# Side-chain swaps in a minibinder against a bacterial FAD-binding protein

The starting design was a 71-residue minibinder that laid its second and third helices across strands and loops of its target, a bacterial FAD-binding FR-type domain-containing protein.

Target sequence: MSSAAAAGNPWANPYLIQSATIVEKIREAEDIDTYRLRFVDEQVRRSYRFAAGQFNMVYLFGVGEVAISIVSDPDEPESLDHTIRVVGRVTKAIADLKPGDVLGIRGPFPERSSAQARGTLHEGF

Starting sequence: PEAFLRELDNLDISAFTPEERRHFFQARGRFRGLVRRLKEHGSLSEEQMEAYRALENFLKMVIRIARARNQ

In silico complex, binder last:
């Protein structure tokens, strides 16, 4: 059984990182930006689905990851938006990125805003 | 792109975490596939070219991080 077949469905394995390009970065307020993302892989773009209230782990290579709610319209799933406040080391590093830069996305995860998901690095592996 | 792929293949990733290595290997593999497709077909579709540019950008950043950690 090849890993390529297992990797073709991102919601089947939410621990698999999928690369997404920042298409647009929109300043919402001081220290708050919306990142419009587009998955690099066409199959992922076409098949990715989420529900209102769900979140992704937004991963920055070399730095870490944070749990961030999905704010785009689940009925238009090819659009993936995350609004991120600068609150710590990972979000500060994300804020230095520009359109064209790549983030990693793991998810989506159930709609919960528990302390274990909110604003933390994914250190429990 | 051949020199770039050689640089990626020779990159010292001993300082990467297992998760960083998986992400790097996945990105490198996808990029190599696009390079191979470009060689075999002479061109890439608009979507494939978009992926090519995104992965190239990402992999350049990975190289910078690896070199910084190995200093």
């Amino acid at each position: 059984m090849s890993s390529a077949a297992a990797a073709g469905n991102p919601w089947a394995n939410p621990y698999l990182i999928q690369s997404a390009t920042i298409v647009e970065k929109i300043r919402e307020a001081e220290d708050i930006d919306t990142y419009r993302l587009r998955f690099v892989d066409e199959q992922v773009r076409r098949s990715y689905r989420f529900a209102a209230g769900q979140f992704n782990m937004v991963y920055l290579f070399g730095v870490g990851e944070v749990a961030i709610s999905i704010v785009s319209d689940p009925d238009e799933p090819e659009s993936l938006d995350h609004t991120i406040r600068v609150v710590g080391r990972v979000t500060k590093a994300i804020a230095d990125l520009k359109p064209g830069d790549v983030l990693g996305i793991r998810g989506p995860f159930p709609e919960r805003s528990s302390a274990q998901a909110r604003g933390t690095l994914h250190e429990g592996f | 792109p051949e020199a770039f792929l050689r640089e990626l293949d020779n990159l010292d990733i001993s300082a990467f975490t297992p998760e960083e290595r998986r992400h790097f290997f996945q990105a490198r593999g996808r990029f190599r596939g696009l390079v191979r497709r470009l060689k075999e077909h002479g061109s890439l579709s608009e979507e494939q070219m978009e992926a090519y540019r995104a992965l190239e950008n990402f992999l350049k950043m990975v190289i910078r991080i690896a070199r910084a950690r190995n200093q």

All structures and binding outcomes here came from a predictive model, not from measurement.

The binder's Phe16, Glu20, His23, Phe58, Val62 and Ile65 gathered around Phe61, on a target loop. Further along, helix 2 reached the target's Ile17, Ser19 and Asp41, while helix 3 met its Arg38, Val40 and Arg45. This design was the first running best, and each mutant was built on and compared with the running best of the time.

## E20W and L55I

The first mutant replaced the binder's Glu20, which rested on target Phe61, and Leu55, which rested on target Val40. It was predicted to bind far worse. No reliable pose emerged; tryptophan's bulk or isoleucine's branching may have spoiled the fit.

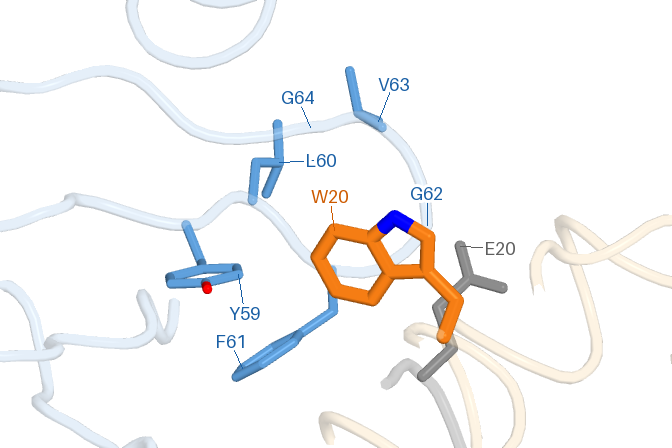
E20W, with the old side chain gray, the new one orange and target residues Tyr59 to Gly64 blue. Throughout, dashed lines are the polar contacts of just the one model drawn; the description keeps to bonds found in a majority of the models.

## E19D and R30K

On helix 2, Glu19 grazed target Tyr59, and Arg30 formed a salt bridge with target Asp41. Shortening both while keeping their charges was predicted to boost binding greatly, and the pair was carried forward. Asp19 settled against Tyr59 and paired with target Arg106, while Lys30 kept the bridge and lay against Asp41. The new charge pair may have helped, although neither swap was tested alone.

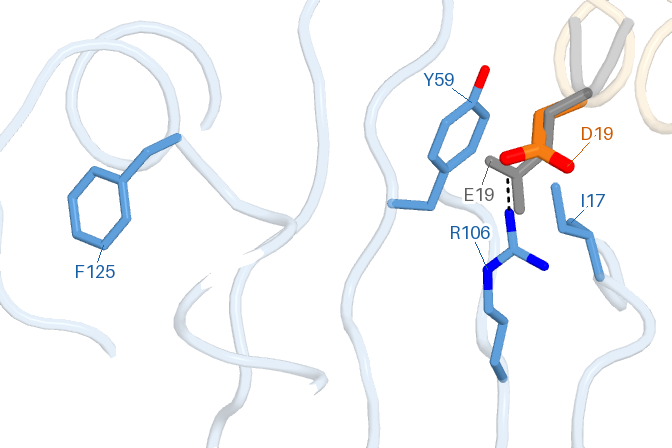
E19D beside target Ile17, Tyr59 and Arg106.

## F16L and R28K

The binder's loop residue Phe16 touched target Phe61, whereas Arg28 on helix 2 had no steady partner. Leucine and lysine in their places underperformed badly in silico. Leu16 still met Phe61 and Lys28 remained unengaged, so the contacts left the drop unexplained.

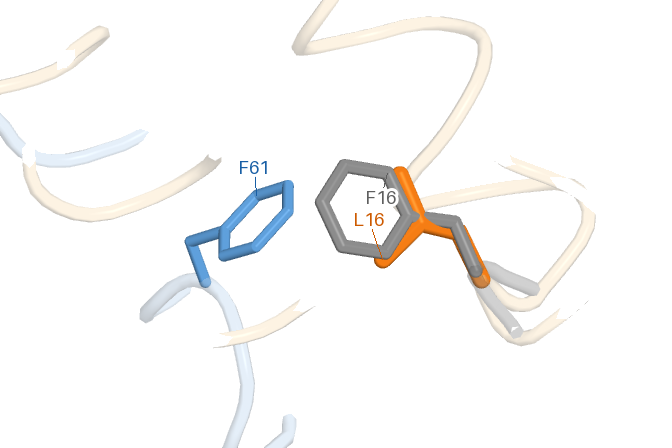
F16L beside target Phe61.

## F16L and Q26N

Here the same swap beside target Phe61 accompanied a shortening of binder Gln26, which hydrogen-bonded to target Gln18 and Ser19. The mutant was predicted to bind better and became the running best. Leu16 stayed on Phe61. Asn26 kept those bonds, added another to the backbone of target Ile17 and nestled against Ile17 and Gln18, suggesting a closer fit for the shorter amide.

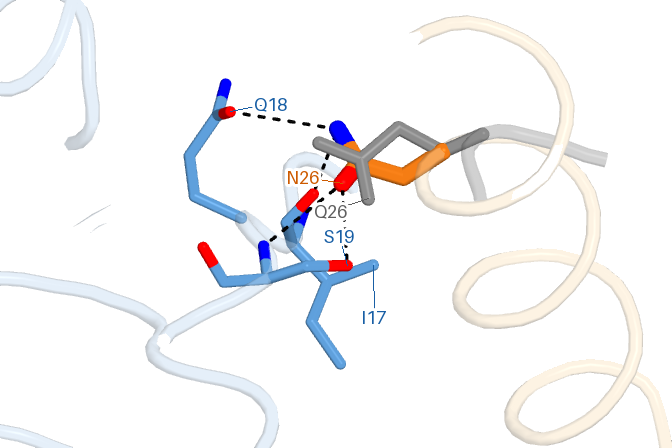
Q26N beside target Ile17, Gln18 and Ser19.

## N26Q

Binder Asn26, bonded along target Ile17 to Ser19, was returned to glutamine. This was predicted to diminish binding sharply. Gln26 lost the Ile17 packing and the Gln18 hydrogen bond, and binder His23 left target Leu103. Since Leu16 remained, the comparison pointed to asparagine as the source of the preceding gain.

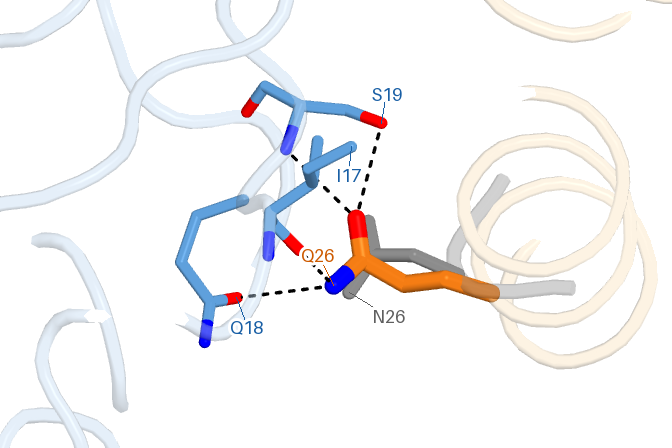
N26Q beside target Ile17, Gln18 and Ser19.

## M61I

The binder's Met61, on helix 3, leaned against the target's Phe61. With isoleucine there, the design was far inferior by the score. Ile61 made no lasting contact, probably because a short, branched side chain lacks methionine's flexible reach.

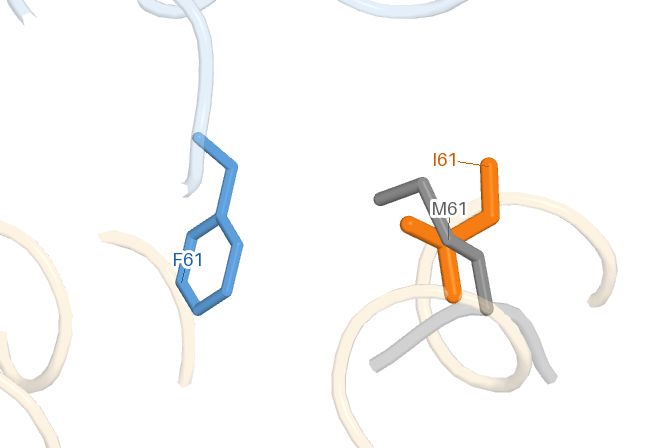
M61I beside target Phe61.

## N26Q and K30L

This mutant lengthened binder Asn26, next to target Ile17 to Ser19, and replaced Lys30, which touched target Val40 and bridged to Asp41. Predicted binding was about unchanged, and neither swap was kept. Gln26 lost Ile17, while Leu30 lay on Val40 and Asp41 without a salt bridge. Because N26Q alone had been costly, leucine apparently compensated.

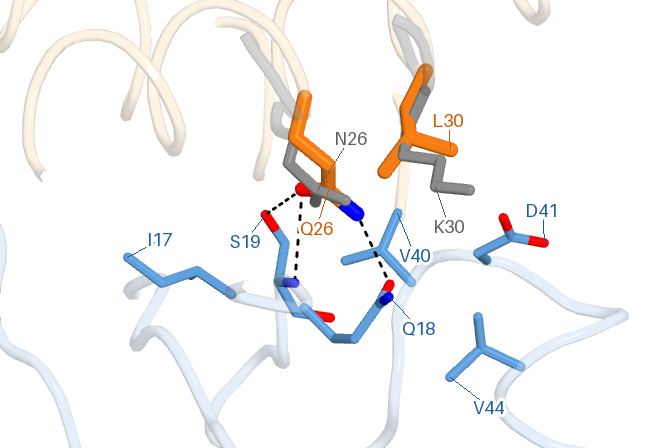
N26Q and K30L beside target Gln18, Ser19, Val40 and Asp41.

## E20W and M61Y

Binder Glu20 now lay against target Phe61 and Gly62, hydrogen-bonding to the Gly62 backbone, and binder Met61 also met Phe61. Aromatic replacements for both were predicted to bind much worse. The binder could not be placed with confidence, perhaps because the rings crowded this loop.

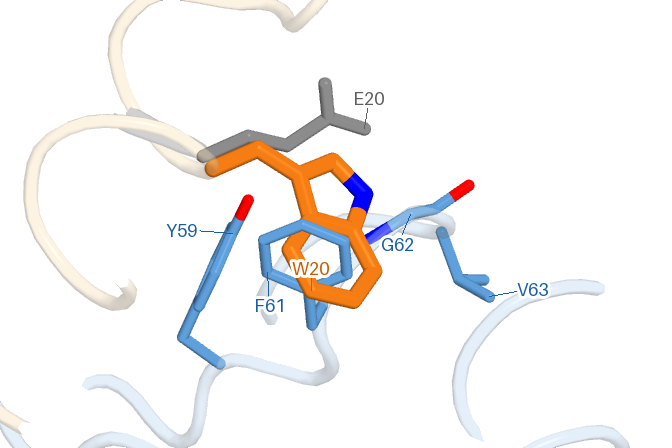
E20W, laid onto the earlier design's pose, beside target Tyr59, Phe61 and Gly62.

## L55F and F58L

On helix 3, Leu55 covered target Val40, and Phe58 spanned target Phe61 and Val102. Exchanging their side chains was predicted to diminish binding greatly. Phe55 retained Val40, but Leu58 reached only Val102. Lost aromatic packing on Phe61 was a plausible cause, as was added bulk at binder position 55.

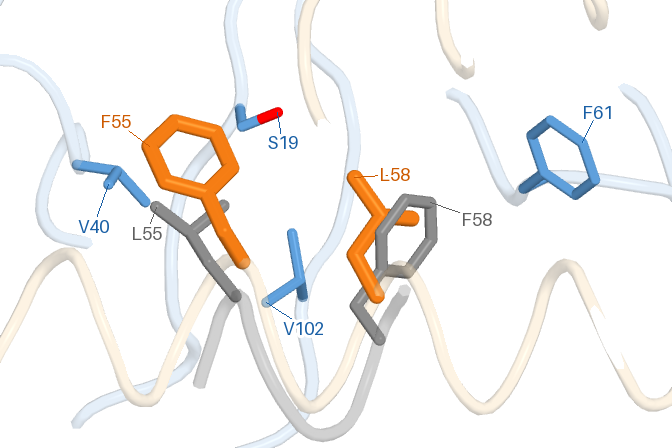
F58L and L55F beside target Val40, Phe61 and Val102.

## F58Y and R69V

Binder Phe58, against target Phe61 and Val102, gained a hydroxyl, while Arg69, which only brushed target Gly62, became valine. The mutant underperformed severely in silico and had no dependable pose. A hydroxyl may have been costly among nonpolar neighbours, though R69V could also have contributed.

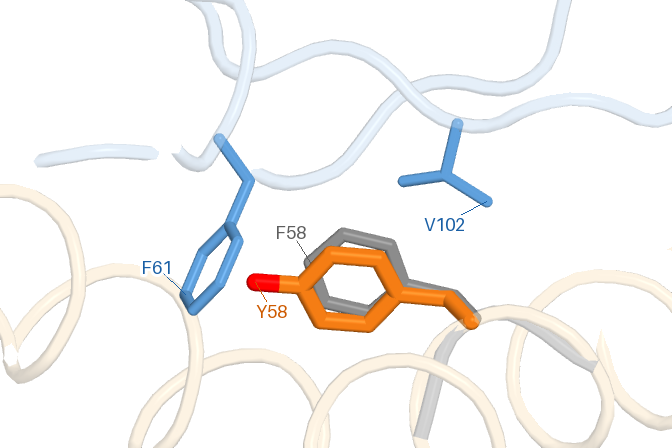
F58Y, laid onto the earlier design's pose, beside target Phe61 and Val102.

## E20M and E47K

Two binder glutamates were replaced: Glu20, at target Phe61 and Gly62, and Glu47 on helix 3, paired with target Arg45. The result was far inferior by the score, and its placement was uncertain. Methionine could not reproduce glutamate's polar bonding, and Lys47 may have repelled Arg45.

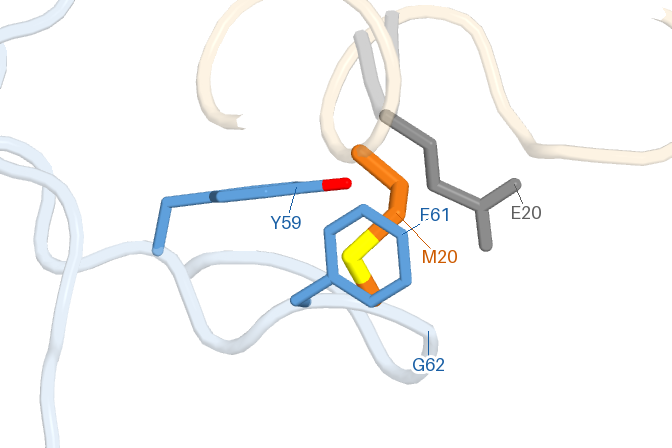
E20M, laid onto the earlier design's pose, beside target Tyr59, Phe61 and Gly62.

## N26Y

Tyrosine replaced binder Asn26, whose partners included the backbones of target Ile17 and Ser19. The mutant was predicted to bind far worse. Tyr26 lay on target Gln18 and Ser19 and hydrogen-bonded to Gln18, but the backbone bonds vanished. Ring packing seemed a poor substitute for the compact amide.

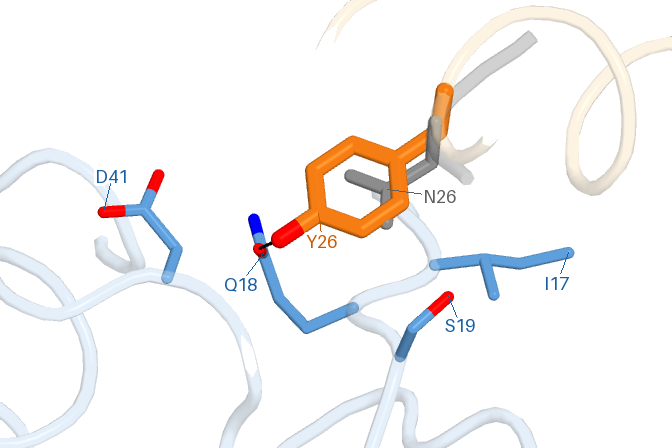
N26Y beside target Ile17, Gln18 and Ser19.

## E20Y and N26E

Both swaps lay on helix 2, where Glu20 met the target's Phe61 loop and Asn26 its Ile17 to Ser19 segment. Together they underperformed heavily in silico. No trustworthy pose was obtained; crowding by Tyr20 or the loss of an amide donor at position 26 might have been responsible.

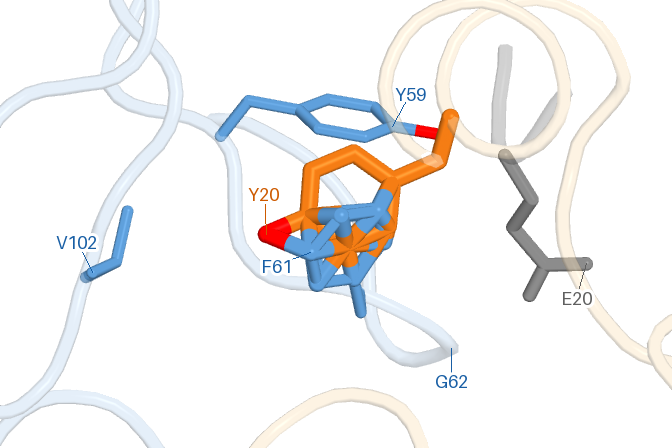
E20Y beside target Tyr59, Phe61 and Gly62.

## K30A

Binder Lys30, which touched target Val40 and paired with Asp41, was trimmed to alanine. This was predicted to boost binding greatly, and the mutant became the running best. Ala30 scarcely reached Val40, but binder Asp19 regained its bridge to target Arg106, and binder Glu47 came against target Arg38. As with K30L, the Asp41 bridge appeared dispensable; removing a long, charged side chain may have let the helices seat better.

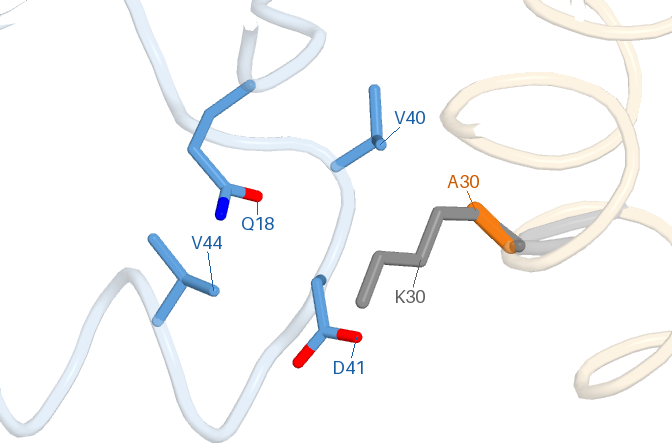
K30A beside target Gln18, Val40 and Asp41.

## A27S

Ala27 on helix 2 lightly touched target Ser19. Serine there was predicted to diminish binding steeply. Ser27 hydrogen-bonded to Ser19, yet binder Ala51 lost target Val40. The new bond perhaps failed to repay the cost of stripping water from the hydroxyl.

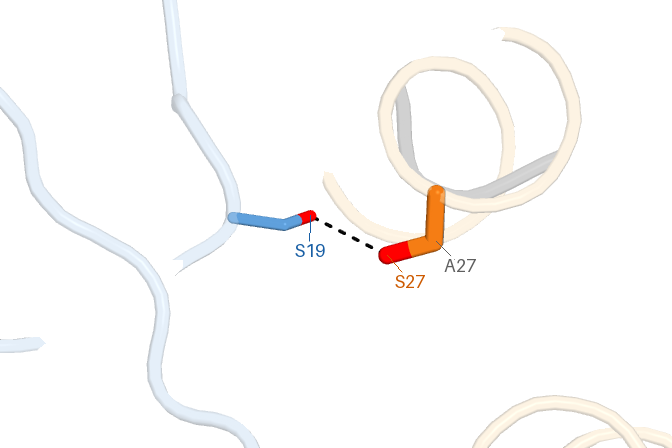
A27S beside target Ser19.

## E50W

Glu50 on helix 3, in marginal contact with target Arg38, became tryptophan. The mutant was roughly level by the score and was not kept. Trp50 reached target Pro99 and Gly100, but binder Ala51 and Ala54 left target Val40 and Thr21, respectively, possibly cancelling any benefit.

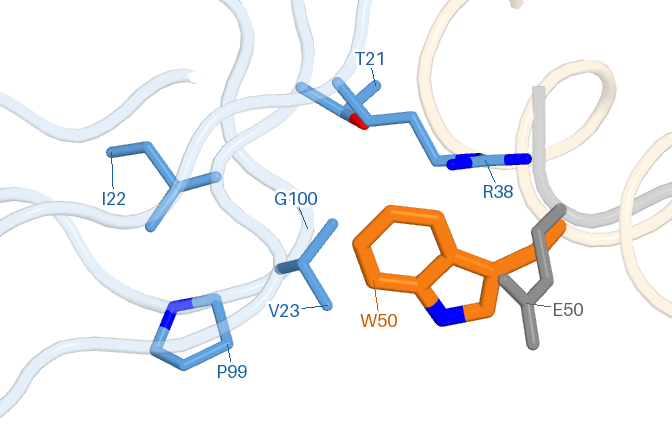
E50W beside target Arg38, Pro99 and Gly100.

## E20H

Histidine replaced binder Glu20, which sat on target Phe61 and Gly62 and bonded through its own backbone to target Tyr59. The mutant was predicted to bind much worse. His20 kept the Phe61 and Gly62 contacts but lost the Tyr59 bond, while binder His23 left Tyr59 and binder Asp19 lost its bridge to target Arg106. The ring probably shifted helix 2, consistent with the poor showing of every mutant that replaced Glu20.

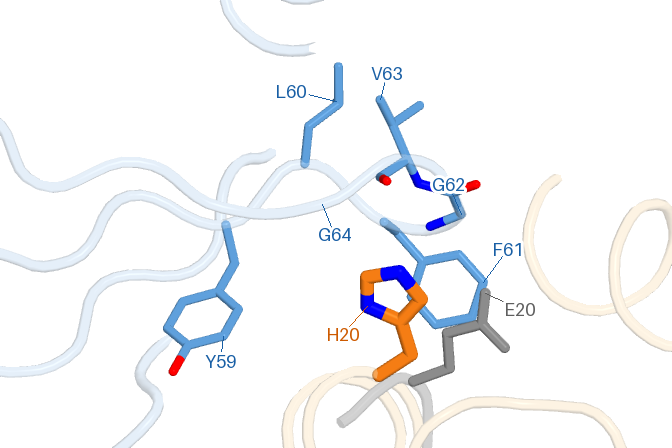
E20H beside target Tyr59, Phe61 and Gly62.

## R22M and I65Y

Arg22 on helix 2 lay against target Tyr15 and Ile17, and Ile65 on helix 3 against target Phe61. Methionine and tyrosine in their places left predicted binding much the same, so the running best stood. Met22 traded Tyr15 for target Leu16, and Tyr65 added target Gly62, to which binder Glu20 lost its hydrogen bond. These changes seemingly balanced.

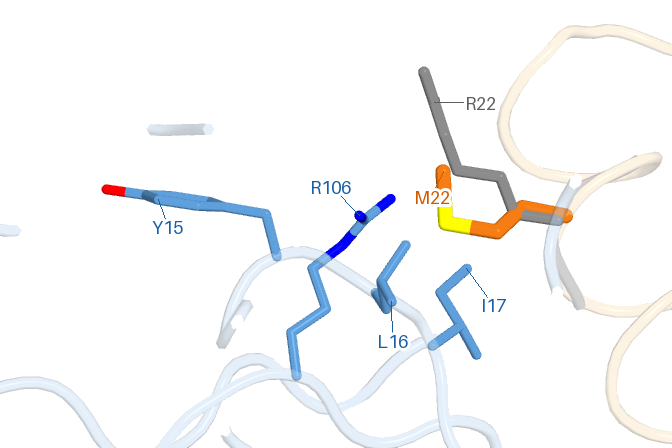
R22M beside target Tyr15, Leu16 and Ile17.

## The final design and what the predictions favored

The overall best carried F16L, E19D, Q26N and R30A, the last by way of lysine, and was predicted to bind far better than the start.

Final sequence: PEAFLRELDNLDISALTPDERRHFFNARGAFRGLVRRLKEHGSLSEEQMEAYRALENFLKMVIRIARARNQ

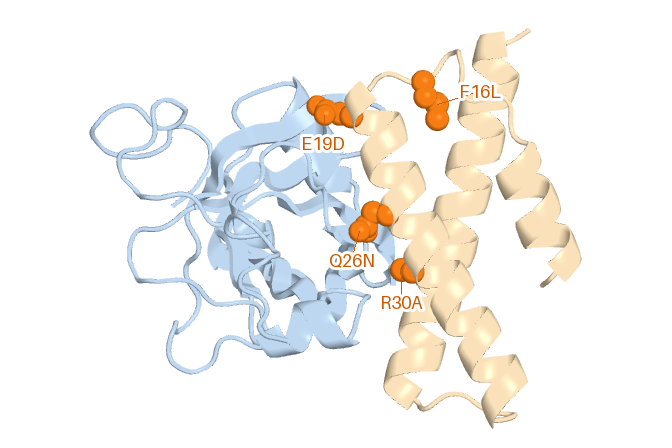
The final complex, with the target pale blue, the binder pale orange and side chains differing from the start as orange spheres.

The predictions favored a nonpolar collar around target Phe61, formed by binder Leu16, Phe58, Met61, Val62 and Ile65, with Ala51 and Leu55 covering target Val40. On helix 2 they favored closely fitted polar side chains: Asp19 near target Arg106, Glu20 at the Phe61 loop, and Asn26 along target Ile17 to Ser19. Binder His23 was central but never varied, and Glu47 on helix 3 complemented target Arg38 and Arg45.

Alanine was preferred at binder positions 27 and 30, even over residues offering a hydrogen bond or salt bridge, while positions 22, 50 and 65 tolerated the swaps tried. The predictions argued against replacing the binder's Glu20, enlarging Asn26 or putting isoleucine at position 61 and, on the weaker evidence of paired swaps, against altering Leu55 and Phe58 or reversing the charge of Glu47.